# A nanobody against a plant SUMO

Let's begin with an arginine. It sits on a strand of our target, the small ubiquitin-related modifier (SUMO) from asterids, and in the starting model the nanobody's framework, CDR2 and CDR3 all converge on it.

Here is the target: MDVCCLQDGNELFFRIRRSTQLKKLMGAYCDRQSMELNSVAFLFDGRRLRAEQTPHELEMEDGDEIDAMLHQTGGASA

And here is the starting nanobody: QVQLVESGGGLVQPGGSLRLSCAASGFTLSNLVASWVRQAPGEGFEWVSSIDRRGRIEDGDSAKGRFTTSRDDAKNTLYLQMSNLQPEDTGVYYCATSEDEDILILSASWGQGTQVTVSS

Modelled complex:
């Protein structure tokens, strides 16, 4: 069961079980790319994913793509 | 130094057999999930098989009925016995490890890979 996670022309391929919370994929992606988890938004079908969701809950299939986008947090908010 | 070294690849005729090895050093292989992955020319990575810390084996579609995965804890080595090889099995075979049983990064290999070429 494979899930692909993309960022602006970079492709990382993951094998993840359908019952596993996506926080593991998000964490592994950020660690591999040397990014902070809270600086990246993950999207499936144009909708933002939450860390507690699973591929099963989202009805994901092998080869489905997750977009990883840098989350802009500029300005006075911390 | 943590290292994975794949070996045993080569040129074989269709229907042939090869045994691939992945020797680990600097860590204990049986403490991790160990996997075989492969990459055909111009294609992405394909998961071939995994063996978990308890020795349970999970095979991908390409491995079922033809490939046998095993681990020798005394030699700290992962094996892939391939039989009835076909041209579509041509590619570079890598071993990869993960501390997490539920996720594996397929595009990050720790070894250099070993080339398998199946051609008449």
């Amino acid at each position: 069961m494979d899930v692909c996670c993309l960022q602006d022309g970079n492709e990382l391929f993951f094998r993840i079980r359908r019952s596993t919370q996506l926080k593991k994929l998000m964490g592994a992606y950020c660690d591999r790319q040397s990014m902070e988890l809270n600086s990246v938004a993950f999207l499936f079908d144009g909708r933002r994913l939450r860390a507690e969701q699973t591929p099963h809950e989202l009805e994901m299939e092998d080869g489905d793509e997750i977009d990883a986008m840098l989350h802009q947090t500029g300005g006075a908010s911390a | 130094q943590v290292q994975l070294v794949e070996s045993g690849g080569g040129l074989v005729q269709p229907g042939g057999s090869l045994r691939l090895s992945c020797a680990a050093s600097g860590f204990t292989l049986s403490n991790l999930v160990a996997s075989w992955v492969r990459q055909a020319p111009g294609e992405g990575f394909e998961w071939v098989s995994s063996i978990d810390r308890r020795g349970r084996i999970e095979d991908g579609d390409s491995a079922k009925g033809r490939f046998t995965t095993s681990r020798d804890d005394a030699k700290n080595t992962l094996y892939l016995q391939m039989s009835n090889l076909q041209p579509e099995d041509t590619g570079v075979y890598y071993c990869a490890t993960s501390e997490d049983e539920d996720i594996l990064i397929l595009s990050a290999s720790w070894g250099q890979g070993t080339q398998v070429t199946v051609s008449s």

That arginine is the target's Arg15. We number straight along each chain, without an antibody numbering scheme. Every structure and every effect on binding you'll meet here is a computed prediction, not a measurement.

The binder's CDR3 runs beside the target's strand, making backbone hydrogen bonds to Phe13, Arg15 and Arg17, and reaches toward a helix carrying Lys24, Leu25, Ala28 and Arg32. Each round mutates the binder and compares it with the current lead, initially this starting design.

## Round 1: p.Ile103Asp

Probably, p.Ile103Asp leaves the binder holding the target less tightly, the prediction says. Ile103, in CDR3, nestles between strand and helix against the target's Phe14, Ile16 and Leu25. With aspartate, the model finds no reliable arrangement. Burying a charge among these greasy side chains is likely costly.

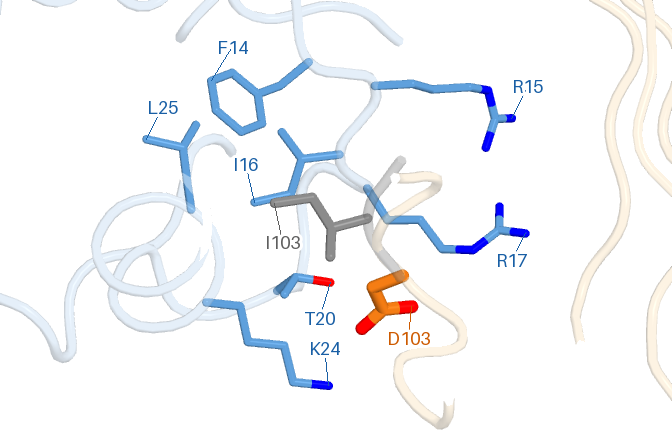
Here p.Ile103Asp is overlaid on the earlier pose near the target's Phe14, Ile16 and Leu25, with the old side chain gray, the new one orange and target residues blue. In every panel, a dashed line is a polar contact in that particular model; the text counts only contacts that most of the models share.

## Round 2: p.Asp102Tyr + p.Leu106Lys

What happens to predicted binding with this pair is that it drops sharply. In CDR3, Asp102 forms salt bridges with the target's Arg17 and Lys24, while Leu106 lies against Phe13, Phe14 and Arg15. The variant's placement is uncertain. Losing an acid and putting a positive charge beside Arg15 could both hurt.

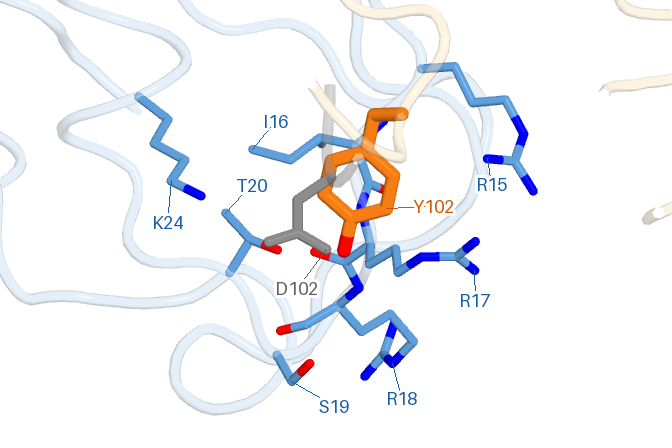
We see p.Asp102Tyr overlaid on the earlier pose, near the target's Arg17, Thr20 and Lys24.

## Round 3: p.Leu104Asn

The p.Leu104Asn variant will presumably bind more weakly than the current lead, going by the model. Leu104, in CDR3, pairs its backbone with the target's Arg15. Asparagine could in principle keep that bond, yet no dependable complex emerges. Perhaps its lower strand propensity is to blame.

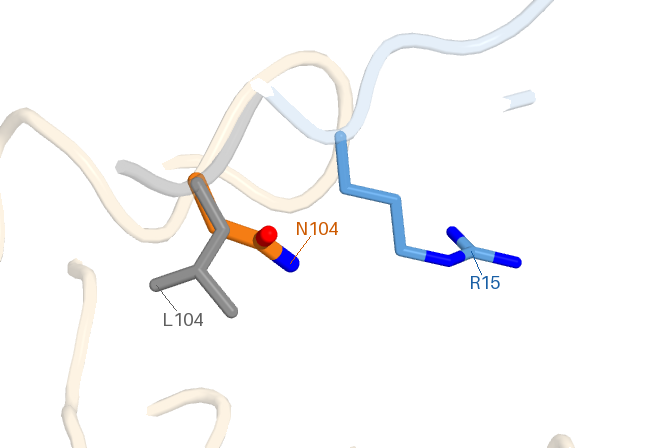
This is p.Leu104Asn beside the target's Arg15.

## Round 4: p.Glu58Phe

Probably, p.Glu58Phe loosens the modelled grip. Glu58 reaches from CDR2 to form salt bridges with the target's Arg15 and Arg17. Phenylalanine cannot offer that charge, which may be why the binder no longer docks convincingly.

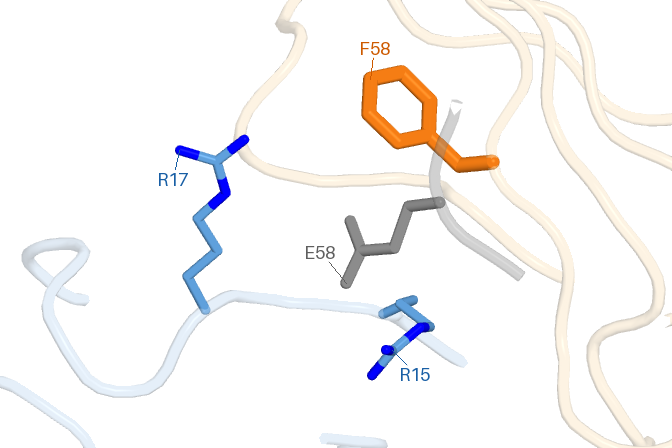
The view shows p.Glu58Phe with the target's Arg15 and Arg17.

## Round 5: p.Asp102Leu

With p.Asp102Leu, predicted binding goes down steeply. Now we see position 102 changed alone. Leucine branches like aspartate but cannot form its salt bridges to the target's Arg17 and Lys24, and the pose becomes doubtful. I'd infer that the charge matters.

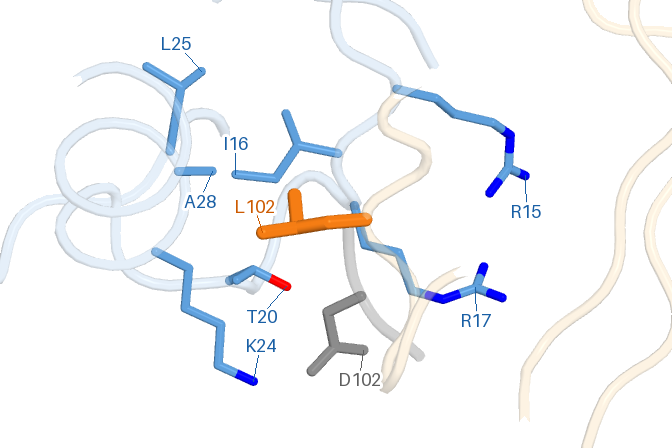
Here p.Asp102Leu is overlaid on the earlier pose, near the target's Arg17 and Lys24.

## Round 6: p.Leu104Asp + p.Ile105Val

This variant is expected to show weaker binding than the current lead. Leu104 supplies the backbone bond to the target's Arg15, and its neighbor Ile105 touches Phe14 and Arg32. We get no trustworthy complex to inspect. Aspartate may unsettle the strand pairing, or the shorter valine may lose contact.

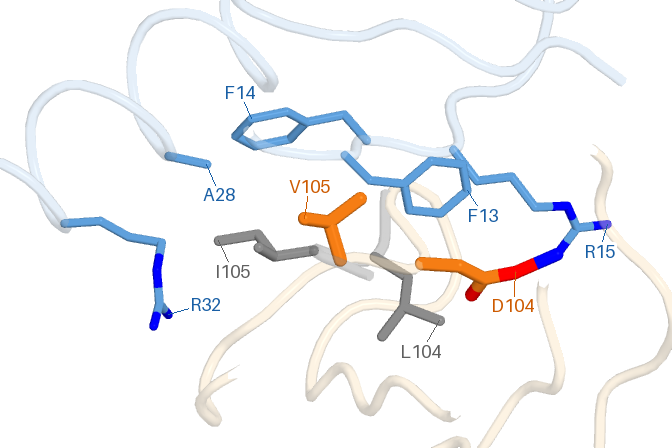
We see p.Leu104Asp + p.Ile105Val with the target's Phe14, Arg15 and Arg32.

## Round 7: p.Ile103Tyr + p.Leu106Tyr

Probably, the two tyrosines leave the binder attached less tightly in the model. Both replace aliphatic side chains that rest against the target's Phe14, and the variant has no well-defined pose. The rings may be too bulky, though we can't blame either individually.

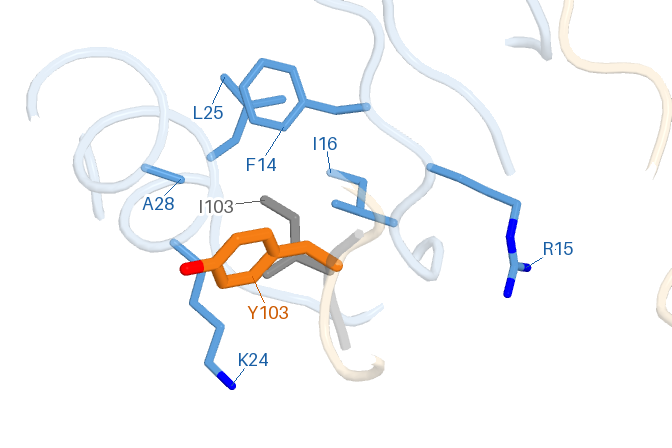
This is p.Ile103Tyr among the target's Phe14, Ile16, Lys24 and Leu25.

## Round 8: p.Ile103Leu + p.Ser107Thr

What happens to computed binding here is that it goes up. Leu103 keeps isoleucine's contacts with the target's Phe14, Ile16 and Leu25 and also reaches Lys24. Thr107, further along CDR3, touches Leu12 and hydrogen-bonds to the Phe13 backbone, just as serine does. The binder's Asp102 also settles against Arg17.

Leucine may fit the groove better, and threonine suits strands, but we cannot divide the credit. Both mutations enter the current lead.

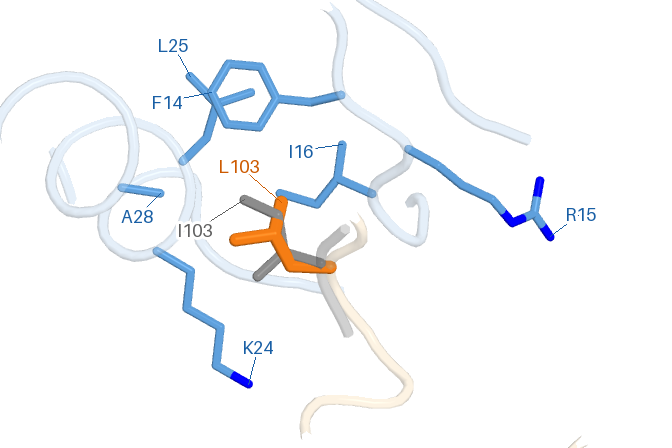
The view shows p.Ile103Leu with the target's Phe14, Ile16, Lys24 and Leu25.

## Round 9: p.Asp100Thr + p.Leu103Asp

This variant will presumably bind far more weakly than the current lead, by our prediction. It removes the salt bridge from CDR3's Asp100 to the target's Lys24 and again puts a charge in the hydrophobic groove. The model cannot place it reliably. Round 1 makes Asp103 a suspect, but Thr100 may contribute.

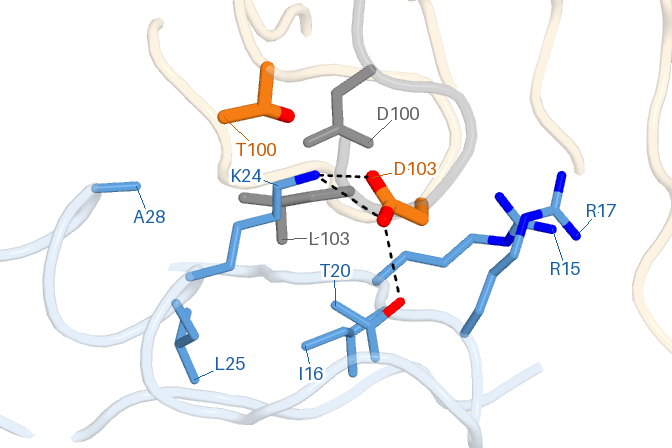
Here is p.Asp100Thr + p.Leu103Asp near the target's Ile16, Lys24 and Leu25.

## Round 10: p.Leu104Ile

Probably, p.Leu104Ile leaves predicted binding about as tight as before. Isoleucine keeps the backbone bond to the target's Arg15 and adds close contact with that residue. Unlike asparagine, this strand-friendly hydrophobe seems tolerated, but without a clear gain the current lead keeps Leu104.

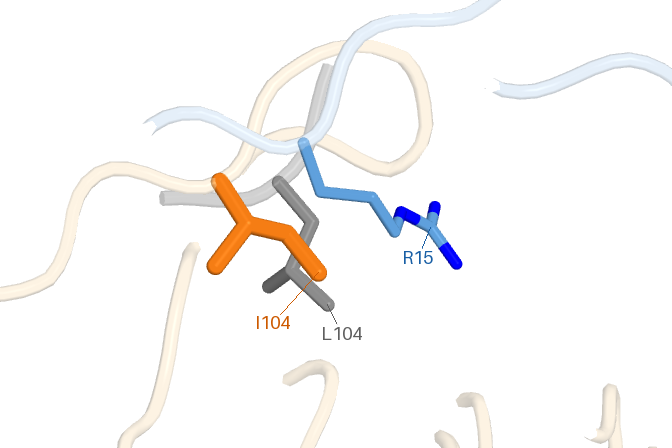
We see p.Leu104Ile beside the target's Arg15.

## Round 11: p.Asp102Glu

With p.Asp102Glu, modelled binding goes down. Glutamate retains the backbone bond to the target's Arg17 and the salt bridge to Lys24, but loses aspartate's snug contact with Arg17 and Thr20. Elsewhere, the binder's framework Trp47 picks up the target's Asp2. The decline is smaller than with leucine, suggesting that both charge and length count.

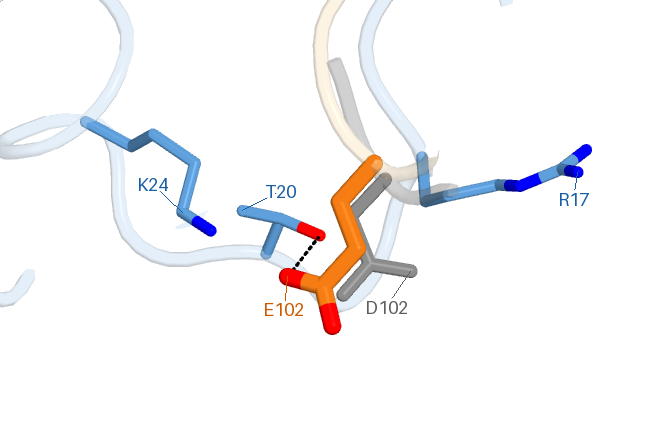
This is p.Asp102Glu with the target's Arg17, Thr20 and Lys24.

## Round 12: p.Leu104Asp + p.Thr107Gly

We expect this variant to bind much more weakly than the current lead. Leu104 bonds to the backbone of the target's Arg15, and Thr107 to that of Phe13. Glycine has no hydroxyl and nothing to rest on Leu12, and both newcomers are poor strand formers. Either could explain why no convincing pose appears.

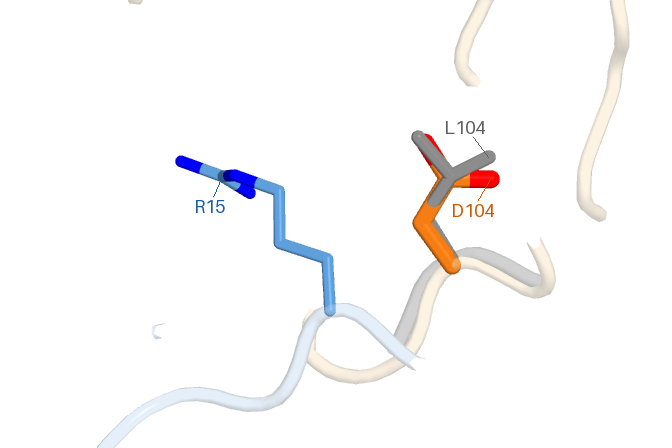
The view shows p.Leu104Asp beside the target's Arg15.

## Round 13: p.Ser109Met

Probably, p.Ser109Met weakens the predicted hold. Ser109, late in CDR3, only grazes the target's Arg32, and methionine finds no lasting partner. The binder's Asp102 also loses its close contact with Arg17. The loop may shift, but these contacts offer little explanation.

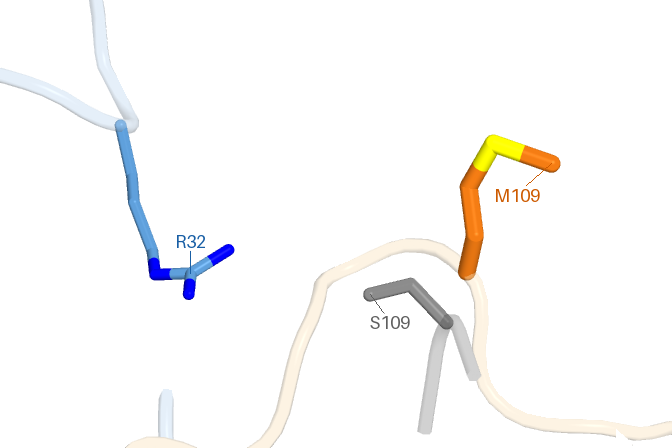
Here is p.Ser109Met near the target's Arg32.

## Round 14: p.Ala108Pro

What happens to predicted binding with p.Ala108Pro is that it rises greatly. Ala108, in CDR3, has no persistent contact with the target. With proline there, the backbones of both Pro108 and Thr107 hydrogen-bond to the target's Arg32. Proline restricts backbone rotation, so it plausibly holds the loop with its carbonyls facing that arginine. The mutation joins the current lead.

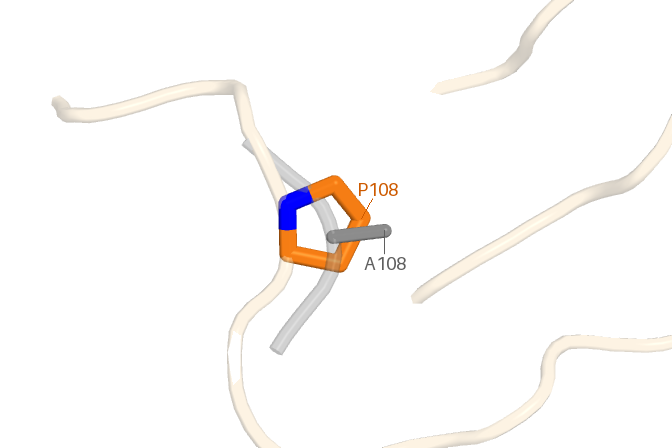
We see p.Ala108Pro, with no target residue near enough to be drawn.

## Round 15: p.Glu58Asp + p.Thr107Ile

This variant is predicted to show far weaker binding than the current lead. Glu58 now bridges to the target's Arg17, and aspartate may fall short. Isoleucine lacks the hydroxyl with which Thr107 likely bonds to the Phe13 backbone. The resulting complex is too uncertain to read, so the two effects stay entangled.

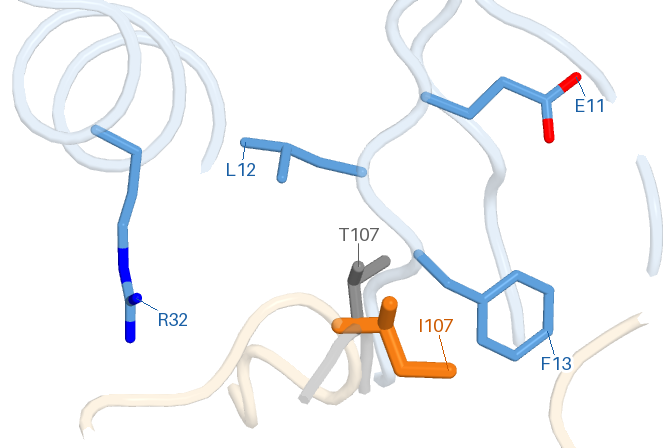
This is p.Thr107Ile near the target's Leu12, Phe13 and Arg32.

## Round 16: p.Leu32Tyr + p.Leu104Ile

Probably, this pair leaves the binder holding on more tightly, as computed. The binder's position 32, in CDR1, makes no sustained target contact as leucine or tyrosine. At 104, leucine by now both bonds to and leans against the target's Arg15, and isoleucine does the same.

So the contacts don't explain the gain. The isoleucine alone made little difference in round 10, but that was before Pro108, so we cannot simply credit the tyrosine. Both mutations are kept.

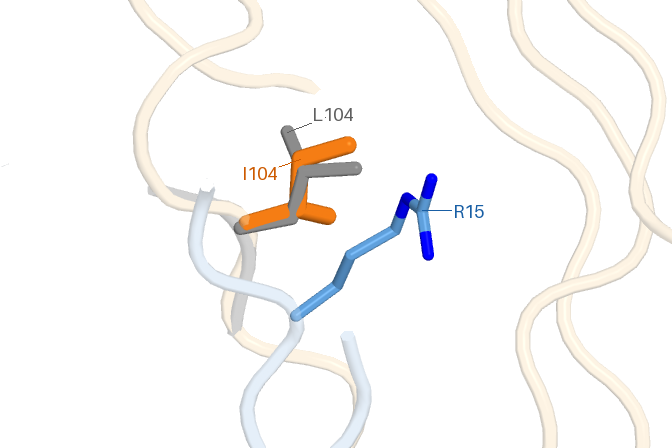
The view shows p.Leu104Ile against the target's Arg15.

## The final design: p.Leu32Tyr + p.Ile103Leu + p.Leu104Ile + p.Ser107Thr + p.Ala108Pro

Our best design overall is the round 16 variant: QVQLVESGGGLVQPGGSLRLSCAASGFTLSNYVASWVRQAPGEGFEWVSSIDRRGRIEDGDSAKGRFTTSRDDAKNTLYLQMSNLQPEDTGVYYCATSEDEDLIILTPSWGQGTQVTVSS

It is predicted to bind far better than the start, with a confidently modelled interface. The binder's framework Phe45 now meets the target's Phe13, and Ile105 lies against Phe14 and Ala28. Thr107 keeps its backbone bond to Arg32, although Pro108's is no longer evident.

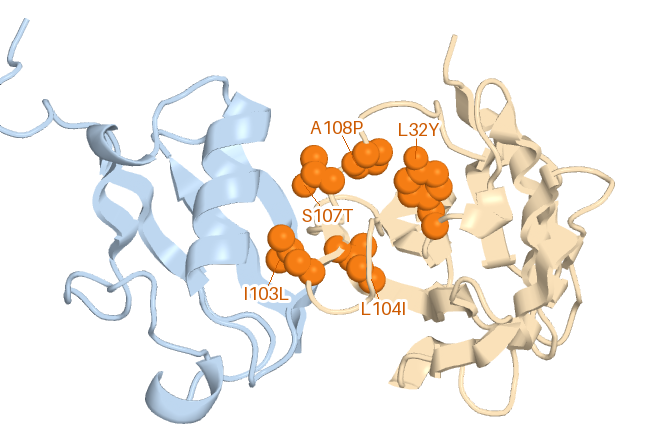
Here is the whole final complex, target pale blue and binder pale orange, with side chains that differ from the start as orange spheres.

## What this target wants

The predictions favor a CDR3 that pairs with the target's backbone at Phe13, Arg15 and Arg17 and presents aliphatic side chains. That means leucine or isoleucine at binder position 103, in the groove of Phe14, Ile16 and Leu25, and either of those at 104. Ile105 and Leu106 stay against Phe14, though neither was changed alone.

Around that core, the models favor acids facing the target's Arg15, Arg17 and Lys24: glutamate at binder position 58, aspartate at 102 and, less certainly, aspartate at 100. They prefer a small hydroxyl-bearing residue at 107 and proline at 108, the single mutation with the clearest predicted benefit. Tyr32 comes along with its role unresolved.

They argue against charge at 103, asparagine at 104, methionine at 109, phenylalanine at 58, and removing or lengthening the acid at 102. Aspartate at 104, lysine at 106, tyrosine at 103 or 106, and glycine or isoleucine at 107 also look risky, though we see them only in combinations.